The residue to get your bearings from on this site is a helical tyrosine of the target, which lay against two neighbouring aromatic side chains of the starting nanobody. The target was a tyrosine-specific protein phosphatase domain-containing protein from Betaproteobacteria, possibly just one domain of it.

Target sequence: MTSRLKAVIDELYRPAQRRKVFALSRAEAESLPRLPTTAVISITAPERPPANLDGFEHLLRLSFADVDHLGIELSARAREKVSKAFTVDQAEQVLSFVTGLPPGILSIVAHCEGGYSRSCAVAYVLNELYGYTVEFERLQNANPSVVKMLRKAAATHTKR

Starting nanobody: EVQLVESGGGLVQTGDSLRLSCAASGSDVDIPPMAWFRQAPGKQRELVARVYLGGNTEYADFAKVRFTISRDTAKQTVYLQMSSLRPEDTAVYYCAVRVWFTLYWGQGTQVTVSS

Predicted complex (target, then binder):
């Protein structure tokens, strides 16, 4: 167990004034204690099986490719993934899941395969919207299109 | 390309109220949280208040009772309503926003509270 993962687990037990969001790899998320105060947003690549996350009471499962599909120029590999890219419906699911969480939820874990792109985009926007505590230094590789789509969905949500 | 322009500072007396404004312009300034900081002579810049698009706010302990931050997203403007001003509130007040990983500051507006 890495020292960072151990520190994250310790924080999952620790109450705080602000809810926390952690971006983790799939393997890290699967190794977490199944705390009733931890909610999980599980992001898997479309070709991969669901992550082993039985026991979490608050779990959202999403499947989409790690592609910057709103980028100006797409590589041939990125174009193949666009049909499996993050959707408006998925962005709305993230926001509805988060806003529907009970107040006793101390932490949200977002994971993707590597824990550095898709899950980081979720953590980044949840900090922007709600002030949840994040590890900013770890978010620099957040998927830009996921950020943009979550922001767009949030603008619609907050006008209600 | 992000610009922040503070206004509303001035010389006031102890007990007065003052409203600061910060107009933001540039790409992607409408979603990130916006904040007020202040810097008194000889001191480090310190957070006064921050407001998130979702409605949450943060206040420094000295500001919790006397100051109110609010945001008008249609005008891309954040306000700081300061009440019951004291001489120790004398400082340059700065607006700030983080767009991606870059922190942008305004030029600052001076608030001077006489006894």
């Amino acid at each position: 167990m890495t020292s960072r993962l151990k520190a994250v687990i310790d924080e999952l037990y620790r109450p705080a004034q602000r809810r926390k969001v952690f971006a983790l790899s799939r393997a890290e998320a699967e190794s977490l204690p199944r705390l009733p105060t931890t909610a999980v947003i599980s992001i898997t690549a479309p070709e991969r099986p669901p992550a082993n996350l039985d026991g979490f009471e608050h779990l959202l499962r999403l499947s989409f490719a790690d592609v910057d599909h709103l980028g100006i120029e797409l590589s041939a590999r990125a174009r193949e993934k666009v049909s499996k890219a993050f959707t408006v419906d998925q962005a709305e699911q993230v926001l509805s899941f988060v806003t529907g969480l009970p107040p006793g939820i101390l932490s949200i874990v977002a994971h993707c395969e590597g824990g550095y792109s898709r899950s980081c985009a979720v953590a980044y926007v949840l900090n922007e919207l709600y002030g949840y505590t994040v590890e900013f230094e770890r978010l620099q590789n957040a998927n830009p299109s996921v950020v943009k789509m979550l922001r767009k969905a949030a603008a619609t949500h907050t006008k209600r | 390309e992000v610009q922040l322009v503070e206004s509303g500072g001035g010389l006031v007396q102890t007990g007065d109220s003052l409203r600061l404004s910060c107009a933001a312009s540039g790409s992607d300034v409408d979603i990130p949280p916006m904040a007020w900081f202040r810097q008194a002579p000889g001191k480090q810049r310190e957070l006064v208040a921050r407001v998130y698009l979702g409605g949450n706010t943060e206040y420094a302990d000295f500001a919790k009772v006397r100051f109110t931050i609010s945001r008008d997203t249609a005008k891309q403007t954040v306000y700081l309503q300061m009440s019951s001003l004291r001489p120790e509130d004398t400082a340059v007040y700065y607006c700030a926003v983080r767009v991606w990983f870059t922190l942008y500051w305004g030029q600052g507006t001076q608030v001077t509270v006489s006894s």

Positions run sequentially along each chain, with no antibody numbering scheme. All structures and binding outcomes here were computed, and none was checked by experiment.

That tyrosine was Y124, and its partners were W100 and F101 in the binder's CDR3. CDR2 lay along target residues L129 to G131 and reached the target's R18, while CDR1 met its E128 and R151. Each step was built on the best design so far, which I'll call the template. Swaps always refer to the binder.

## Step 1: G54K, F101L

For the G54K, F101L variant, predicted affinity declined. In CDR2, K54 kept glycine's backbone hydrogen bond to the target's L129, leaned on L129 and Y130, and added a hydrogen bond to the backbone of A154. However, the binder's L53 came off L129. In CDR3, phenylalanine had covered the target's Y124, L139 and Q140, and the smaller leucine missed L139. The lost nonpolar contact may have outweighed the gains, though either swap could have been responsible. Neither was kept.

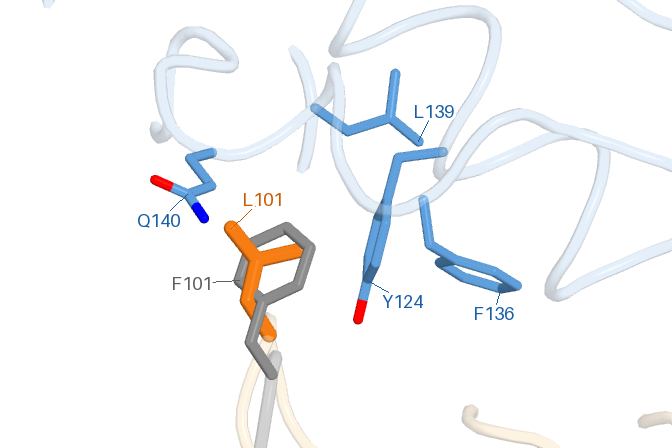
F101L near target residues Y124, F136, L139 and Q140, with the old side chain gray, the new one orange and the target's residues blue. In every panel, a dashed line is a polar contact in that particular model; the discussion ignores those that don't recur across predictions.

## Step 2: L53S, F101N

L53S with F101N produced far looser predicted binding than the template, and the complex could not be modelled reliably. L53 had rested against the target's L129, and F101 against Y124, L139 and Q140. Small polar side chains are usually poor cover for such largely nonpolar surfaces, which is a plausible reason for the drop. Both swaps were discarded.

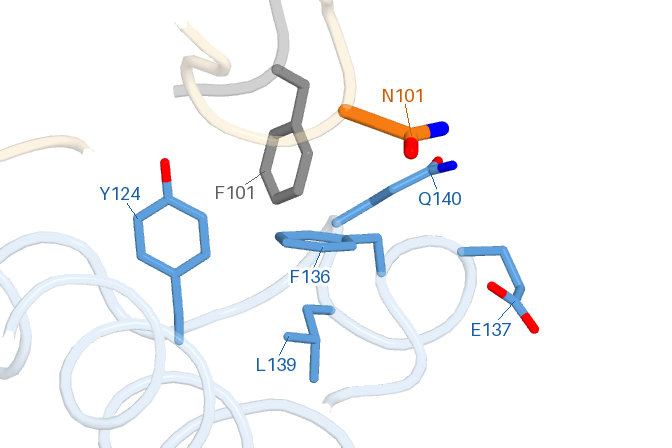
F101N with the target's Y124, F136, L139 and Q140.

## Step 3: N56V

What N56V did to predicted binding was essentially nothing. The CDR2 asparagine had hydrogen-bonded to the backbone of the target's Y130. Valine's side chain cannot do that, and it only grazed R18 and Y130. That bond was apparently worth little here, and the template stayed as it was.

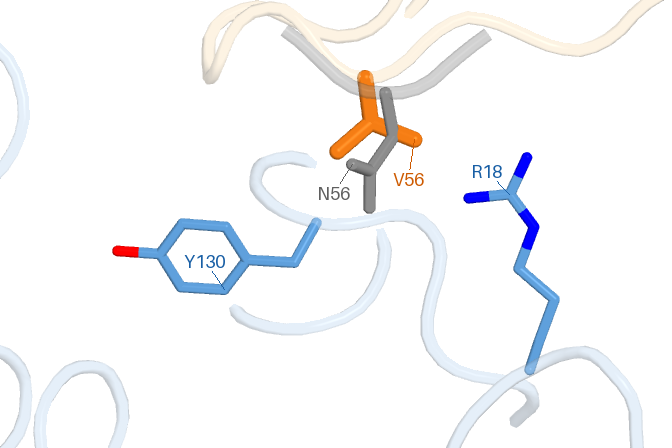
N56V beside target residues R18 and Y130.

## Step 4: I31Q, W100M, F101M

Next came I31Q, W100M and F101M, and predicted affinity worsened sharply. I31 in CDR1 had touched the target's E128 and R151. W100 had lain against Y124, P144 and V147, with a backbone hydrogen bond to Y124, and F101 had sat alongside it. The variant had no dependable placement. Methionine is hydrophobic but flexible and lacks a flat face, so I suspect the loss of both rings, without being able to clear I31Q. All three were dropped.

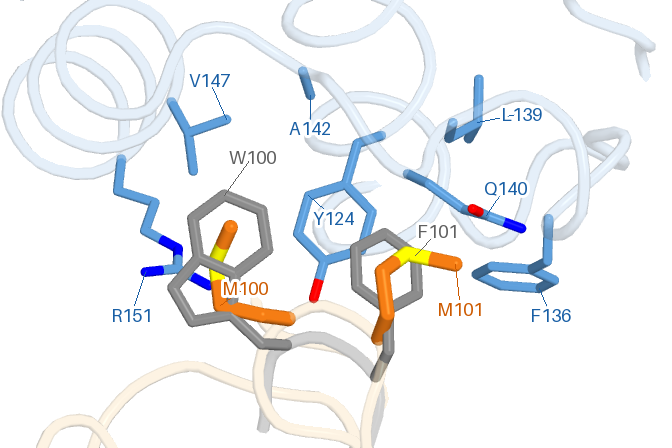
W100M and F101M among the target's Y124, F136, L139, Q140 and V147.

## Step 5: G54S, E58F

According to the prediction, the G54S, E58F variant bound worse than the template. S54 preserved the backbone pairing with the target's L129, added a hydrogen bond to that same backbone and touched Y130, but the binder's L53 again lost L129. At the end of CDR2, E58 had formed a salt bridge with the target's R18, which the uncharged phenylalanine merely brushed. Either loss could explain the result, and the starting design remained the template.

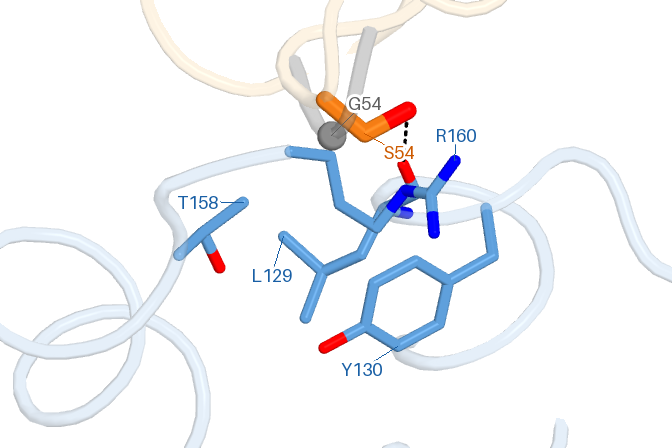
G54S next to target residues L129 and Y130.

## Step 6: Y52H, N56V

With Y52H and N56V, modelled affinity fell. Y52 in CDR2 had spread over the target's L129, Y130 and G131. Histidine kept only G131 of these, hydrogen-bonding instead to the backbone of N127 and E128. V56 traded asparagine's hydrogen bond for side-chain contact with Y130. Since N56V alone had been neutral, histidine was the likelier culprit, suggesting that ring coverage mattered more here than extra polar bonds. The pair was not kept.

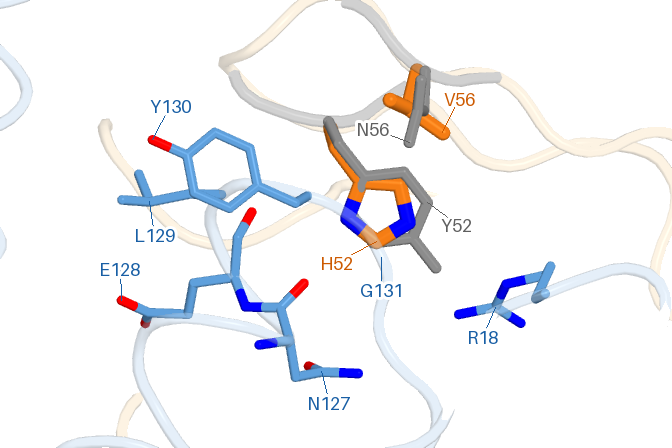
Y52H and N56V with the target's R18 and N127 through G131.

## Step 7: V29L, L53R, G54A

V29L, L53R and G54A together gave tighter predicted binding. Position 29 in CDR1 had no steady target contact before or after. L53 had touched only the target's L129, whereas arginine stretched along E128, L129 and R151 and made a backbone hydrogen bond with E128. Its long chain and positive tip plausibly suited that glutamate, despite the like charge of R151 nearby. A54 kept the backbone bond to L129 and added contact with L129 and Y130.

Elsewhere, the binder's F101 picked up the target's F136, while I31 lost R151 and E58 lost its salt bridge. The gain could not be assigned to one swap, and all three entered the template.

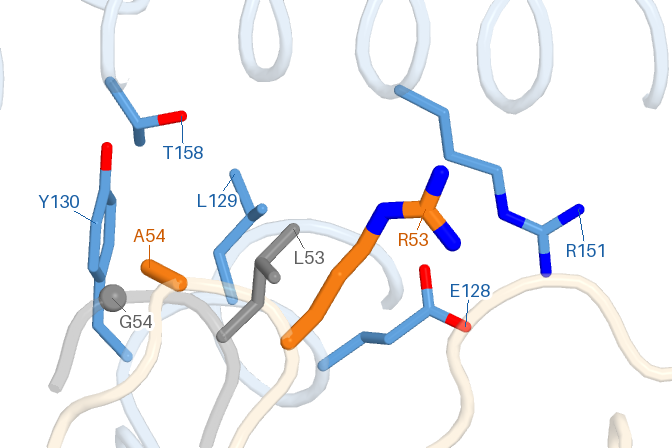
L53R and G54A against target residues E128, L129, Y130 and R151.

## Step 8: Y52W, N56S

What Y52W plus N56S did to predicted binding was improve it. In this template Y52 had covered the target's Y130 and G131, and tryptophan's larger ring system extended that to N127 and E128. S56 gave up asparagine's hydrogen bond and contact with Y130, only skimming L129 and Y130.

The binder's R98 also gained a hydrogen bond to the target's N127, and E58 recovered its salt bridge with R18, although the binder's R50 now sat close to that positive charge. Wider aromatic coverage is the natural reading, but it was not tested separately. Both swaps were carried forward.

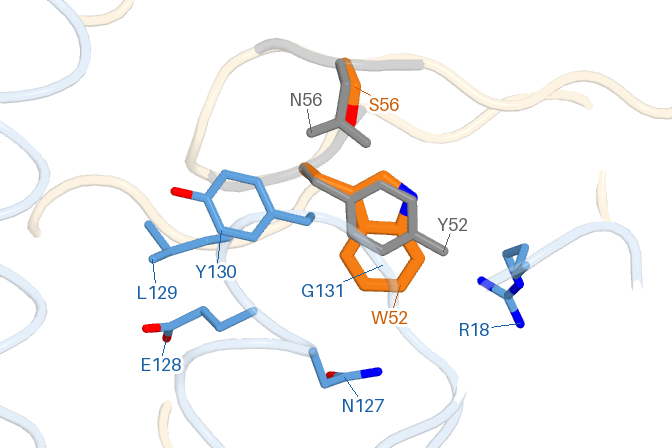
Y52W and N56S alongside the target's R18 and N127 through G131.

## Step 9: D30Y, F101Y

D30Y and F101Y went in, and predicted affinity dropped steeply. D30 in CDR1 had only grazed the target's R151, while F101 had nestled among Y124, F136, L139 and Q140. No trustworthy complex emerged. The added hydroxyl at 101 may have been hard to bury, or replacing a small acid with a bulky ring may have disturbed CDR1. The template was unchanged.

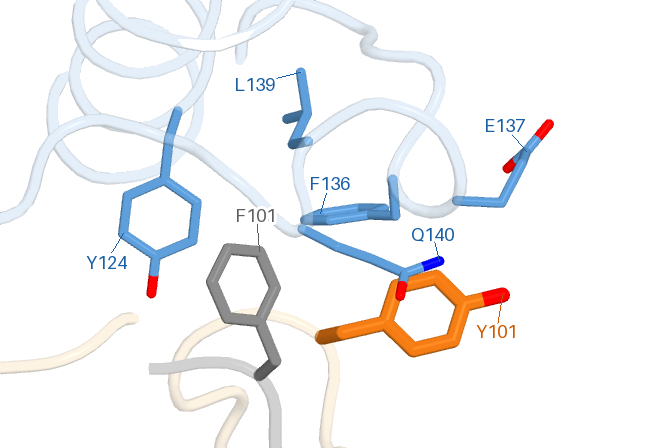
F101Y with target residues Y124, F136, L139 and Q140.

## Step 10: S56V

The S56V variant was predicted to bind better than the template. Serine had hardly reached the target's L129 and Y130, whereas valine settled against Y130, probably because its branched nonpolar side chain suited the aromatic ring. Valine had been neutral in step 3, but there it replaced a hydrogen-bonding asparagine and had different CDR2 neighbours. A swap's value depends on both what it replaces and what surrounds it. V56 joined the template.

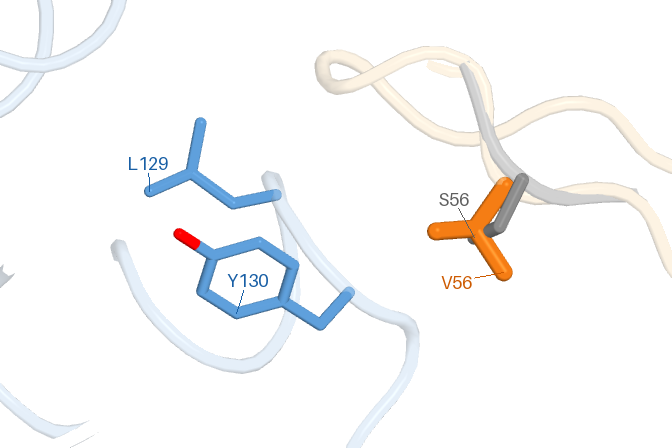
S56V beside the target's L129 and Y130.

## Step 11: D30S, R53N, F101R

For D30S, R53N and F101R combined, computed affinity declined drastically, leaving no credible binding geometry. D30 had been marginal to the interface. R53, though, had by now added a salt bridge to its contacts with the target's E128, which the shorter, neutral asparagine could not reproduce. F101R put a charge where a ring had met the target's Y124, F136 and L139. Either change could have been costly, and nothing was kept.

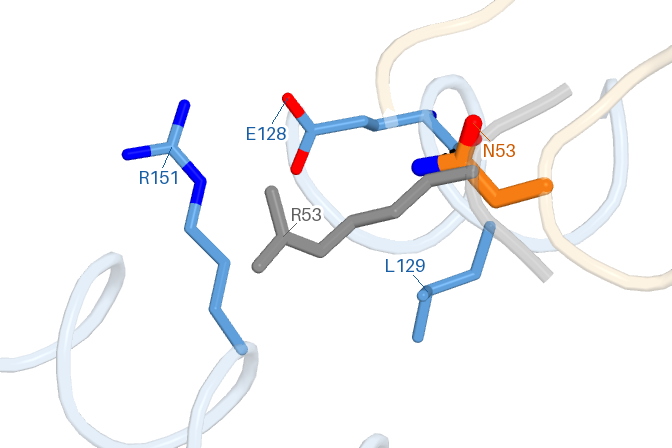
R53N near target residues E128, L129 and R151.

## Step 12: V56M, E58I

V56M with E58I produced much looser predicted binding. V56 had sat against the target's Y130, and E58 had paired with R18. The variant's position was too uncertain to read contacts from. Methionine may have fitted less neatly than valine, and isoleucine removed an acid near both the target's R18 and the binder's R50. Step 7 had improved despite losing that salt bridge, so I would not call it indispensable. Both swaps were rejected.

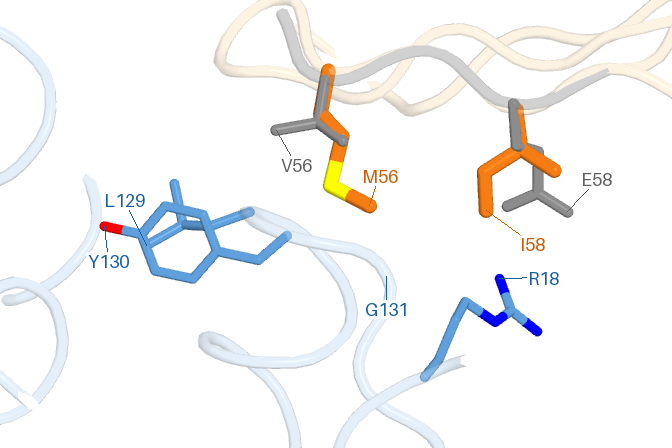
V56M and E58I, laid onto the earlier design's pose, with the target's R18, L129, Y130 and G131.

## Step 13: F101L

The effect of F101L alone was to reduce predicted binding. Leucine held on to the target's Y124, L139 and Q140 but lost F136. The changes spread into CDR2, where W52 left the target's E128, V56 left Y130 and E58 lost its salt bridge. New contacts from W52 to R18 and from W100 to A142 did not compensate. The phenyl ring seemed to help seat the whole binder, and it stayed.

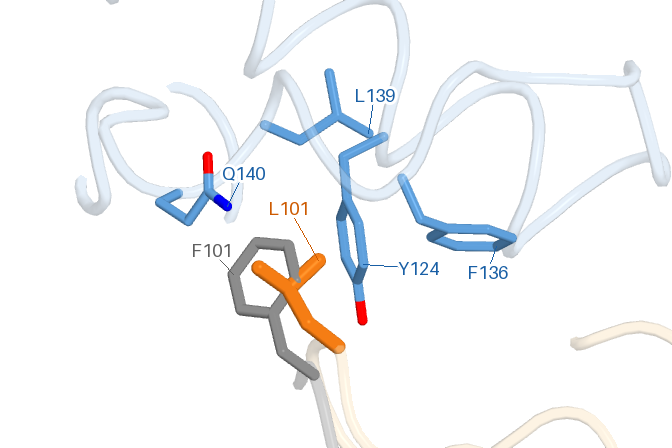
F101L among target residues Y124, F136, L139 and Q140.

## Step 14: P33Y

Then came P33Y, and predicted affinity worsened severely. This CDR1 proline had rested against the target's E128, and with tyrosine there the binder could not be placed with any certainty. The ring may have been too large, or the loop may have needed proline's rigid backbone. The contacts could not settle which, and P33 was retained.

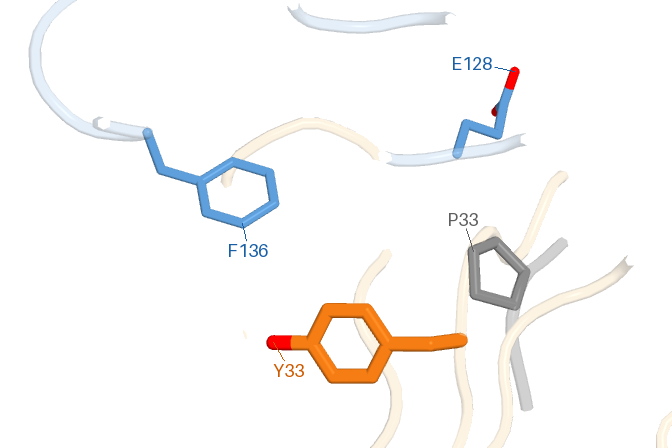
P33Y with the target's E128 and F136.

## Step 15: P33S, A54F, V56F

According to the prediction, the P33S, A54F, V56F variant bound far worse, with no reliable docked arrangement. Serine removed the proline next to the target's E128. A54 had fitted against L129 and Y130, and V56 against Y130, so two phenyl rings may have crowded the CDR2 turn away from its backbone bond to L129. Any of the three could have contributed, and none was carried forward.

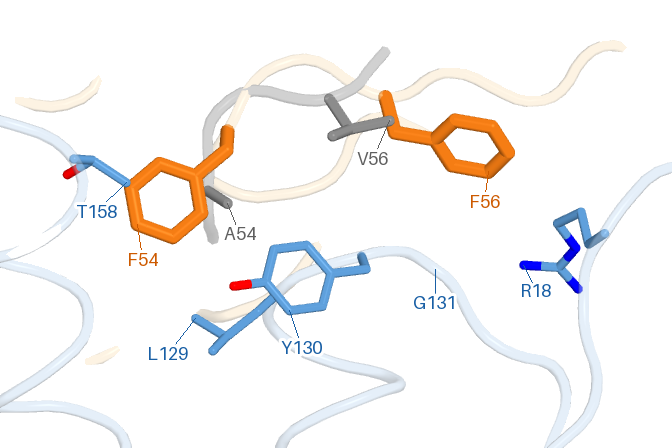
A54F and V56F near target residues R18, L129, Y130 and G131.

## Step 16: F101I

For the F101I variant, predicted affinity fell a long way. Isoleucine kept only the target's F136, losing Y124, L139 and Q140. The binder's W100 gained A142, but W52 lost E128, V56 lost Y130 and R98 lost its hydrogen bond to N127. Isoleucine branches closer to the backbone than leucine, which may explain why it filled the space even less well. Hydrophobicity alone was apparently not enough, so F101 stayed.

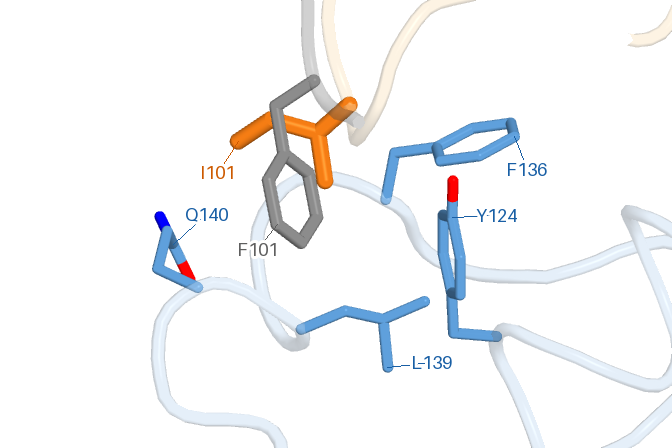
F101I with the target's Y124, F136, L139 and Q140.

## Step 17: W52H, R98D, W100V

W52H, R98D and W100V gave far weaker predicted binding and no convincing complex. W52 had covered the target's N127, E128, Y130 and G131. R98 in CDR3 had bonded to N127 and leaned on F136, while W100 had spanned Y124, P144 and V147. Shrinking both tryptophans and reversing a charge probably removed too much at once, though their shares could not be separated. The template stood.

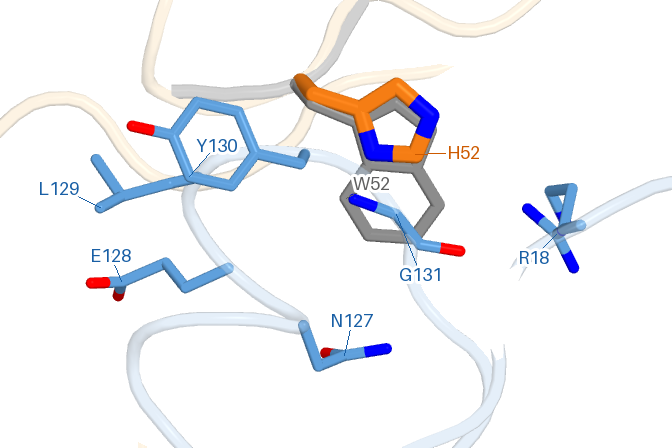
W52H, laid onto the earlier design's pose, with target residues R18 and N127 through G131.

## Step 18: R53L

What R53L did to predicted binding was reduce it greatly. Leucine, the original residue here, kept the backbone bond to the target's E128 and the contact with L129. It lost the salt bridge and the side-chain contacts with E128 and R151, and the binder's V56 came off Y130. This isolated arginine's value in the template: its reach and charge apparently outweighed any repulsion from R151. R53 was kept.

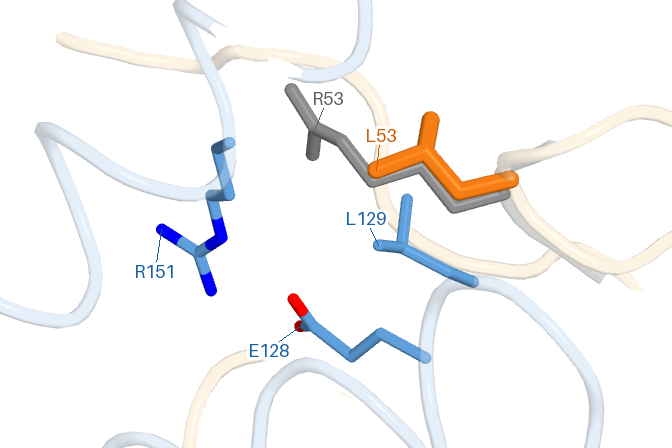
R53L beside the target's E128, L129 and R151.

## What the target wanted

The best design was the template from step 10, carrying V29L, Y52W, L53R, G54A and N56V. It had a confidently modelled interface and was predicted to bind far better than the start.

Final nanobody: EVQLVESGGGLVQTGDSLRLSCAASGSDLDIPPMAWFRQAPGKQRELVARVWRAGVTEYADFAKVRFTISRDTAKQTVYLQMSSLRPEDTAVYYCAVRVWFTLYWGQGTQVTVSS

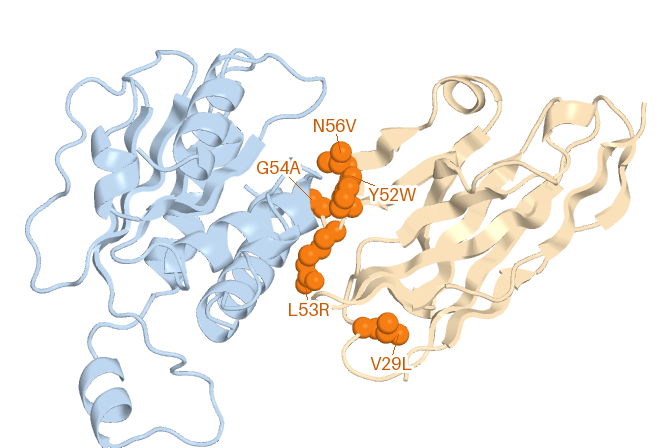
The whole final complex, with the target pale blue, the binder pale orange and the side chains that differ from the start shown as orange spheres.

The predictions favored two aromatic residues in CDR3 around the target's Y124. The evidence was firmest for phenylalanine at 101, which also met F136, L139 and Q140 and beat both leucine and isoleucine in single swaps. W100, against P144 and V147, was only replaced alongside other changes, as was R98, which bonded to N127.

Along the target's N127 to G131, they favored a broad ring at binder position 52, arginine at 53 to pair with E128, a small residue at 54 bonded to the L129 backbone, and compact, nonpolar valine at 56 against Y130. P33 was worth keeping beside E128, and more tentatively E58 opposite R18. L29 came along without any demonstrated role.

The swaps to avoid, by these predictions, were aliphatic stand-ins for F101, leucine in place of R53 and tyrosine at 33. Polar or charged residues at 101, histidine at 52 and bulky rings at 54 and 56 also fared poorly, although always in combination with other swaps.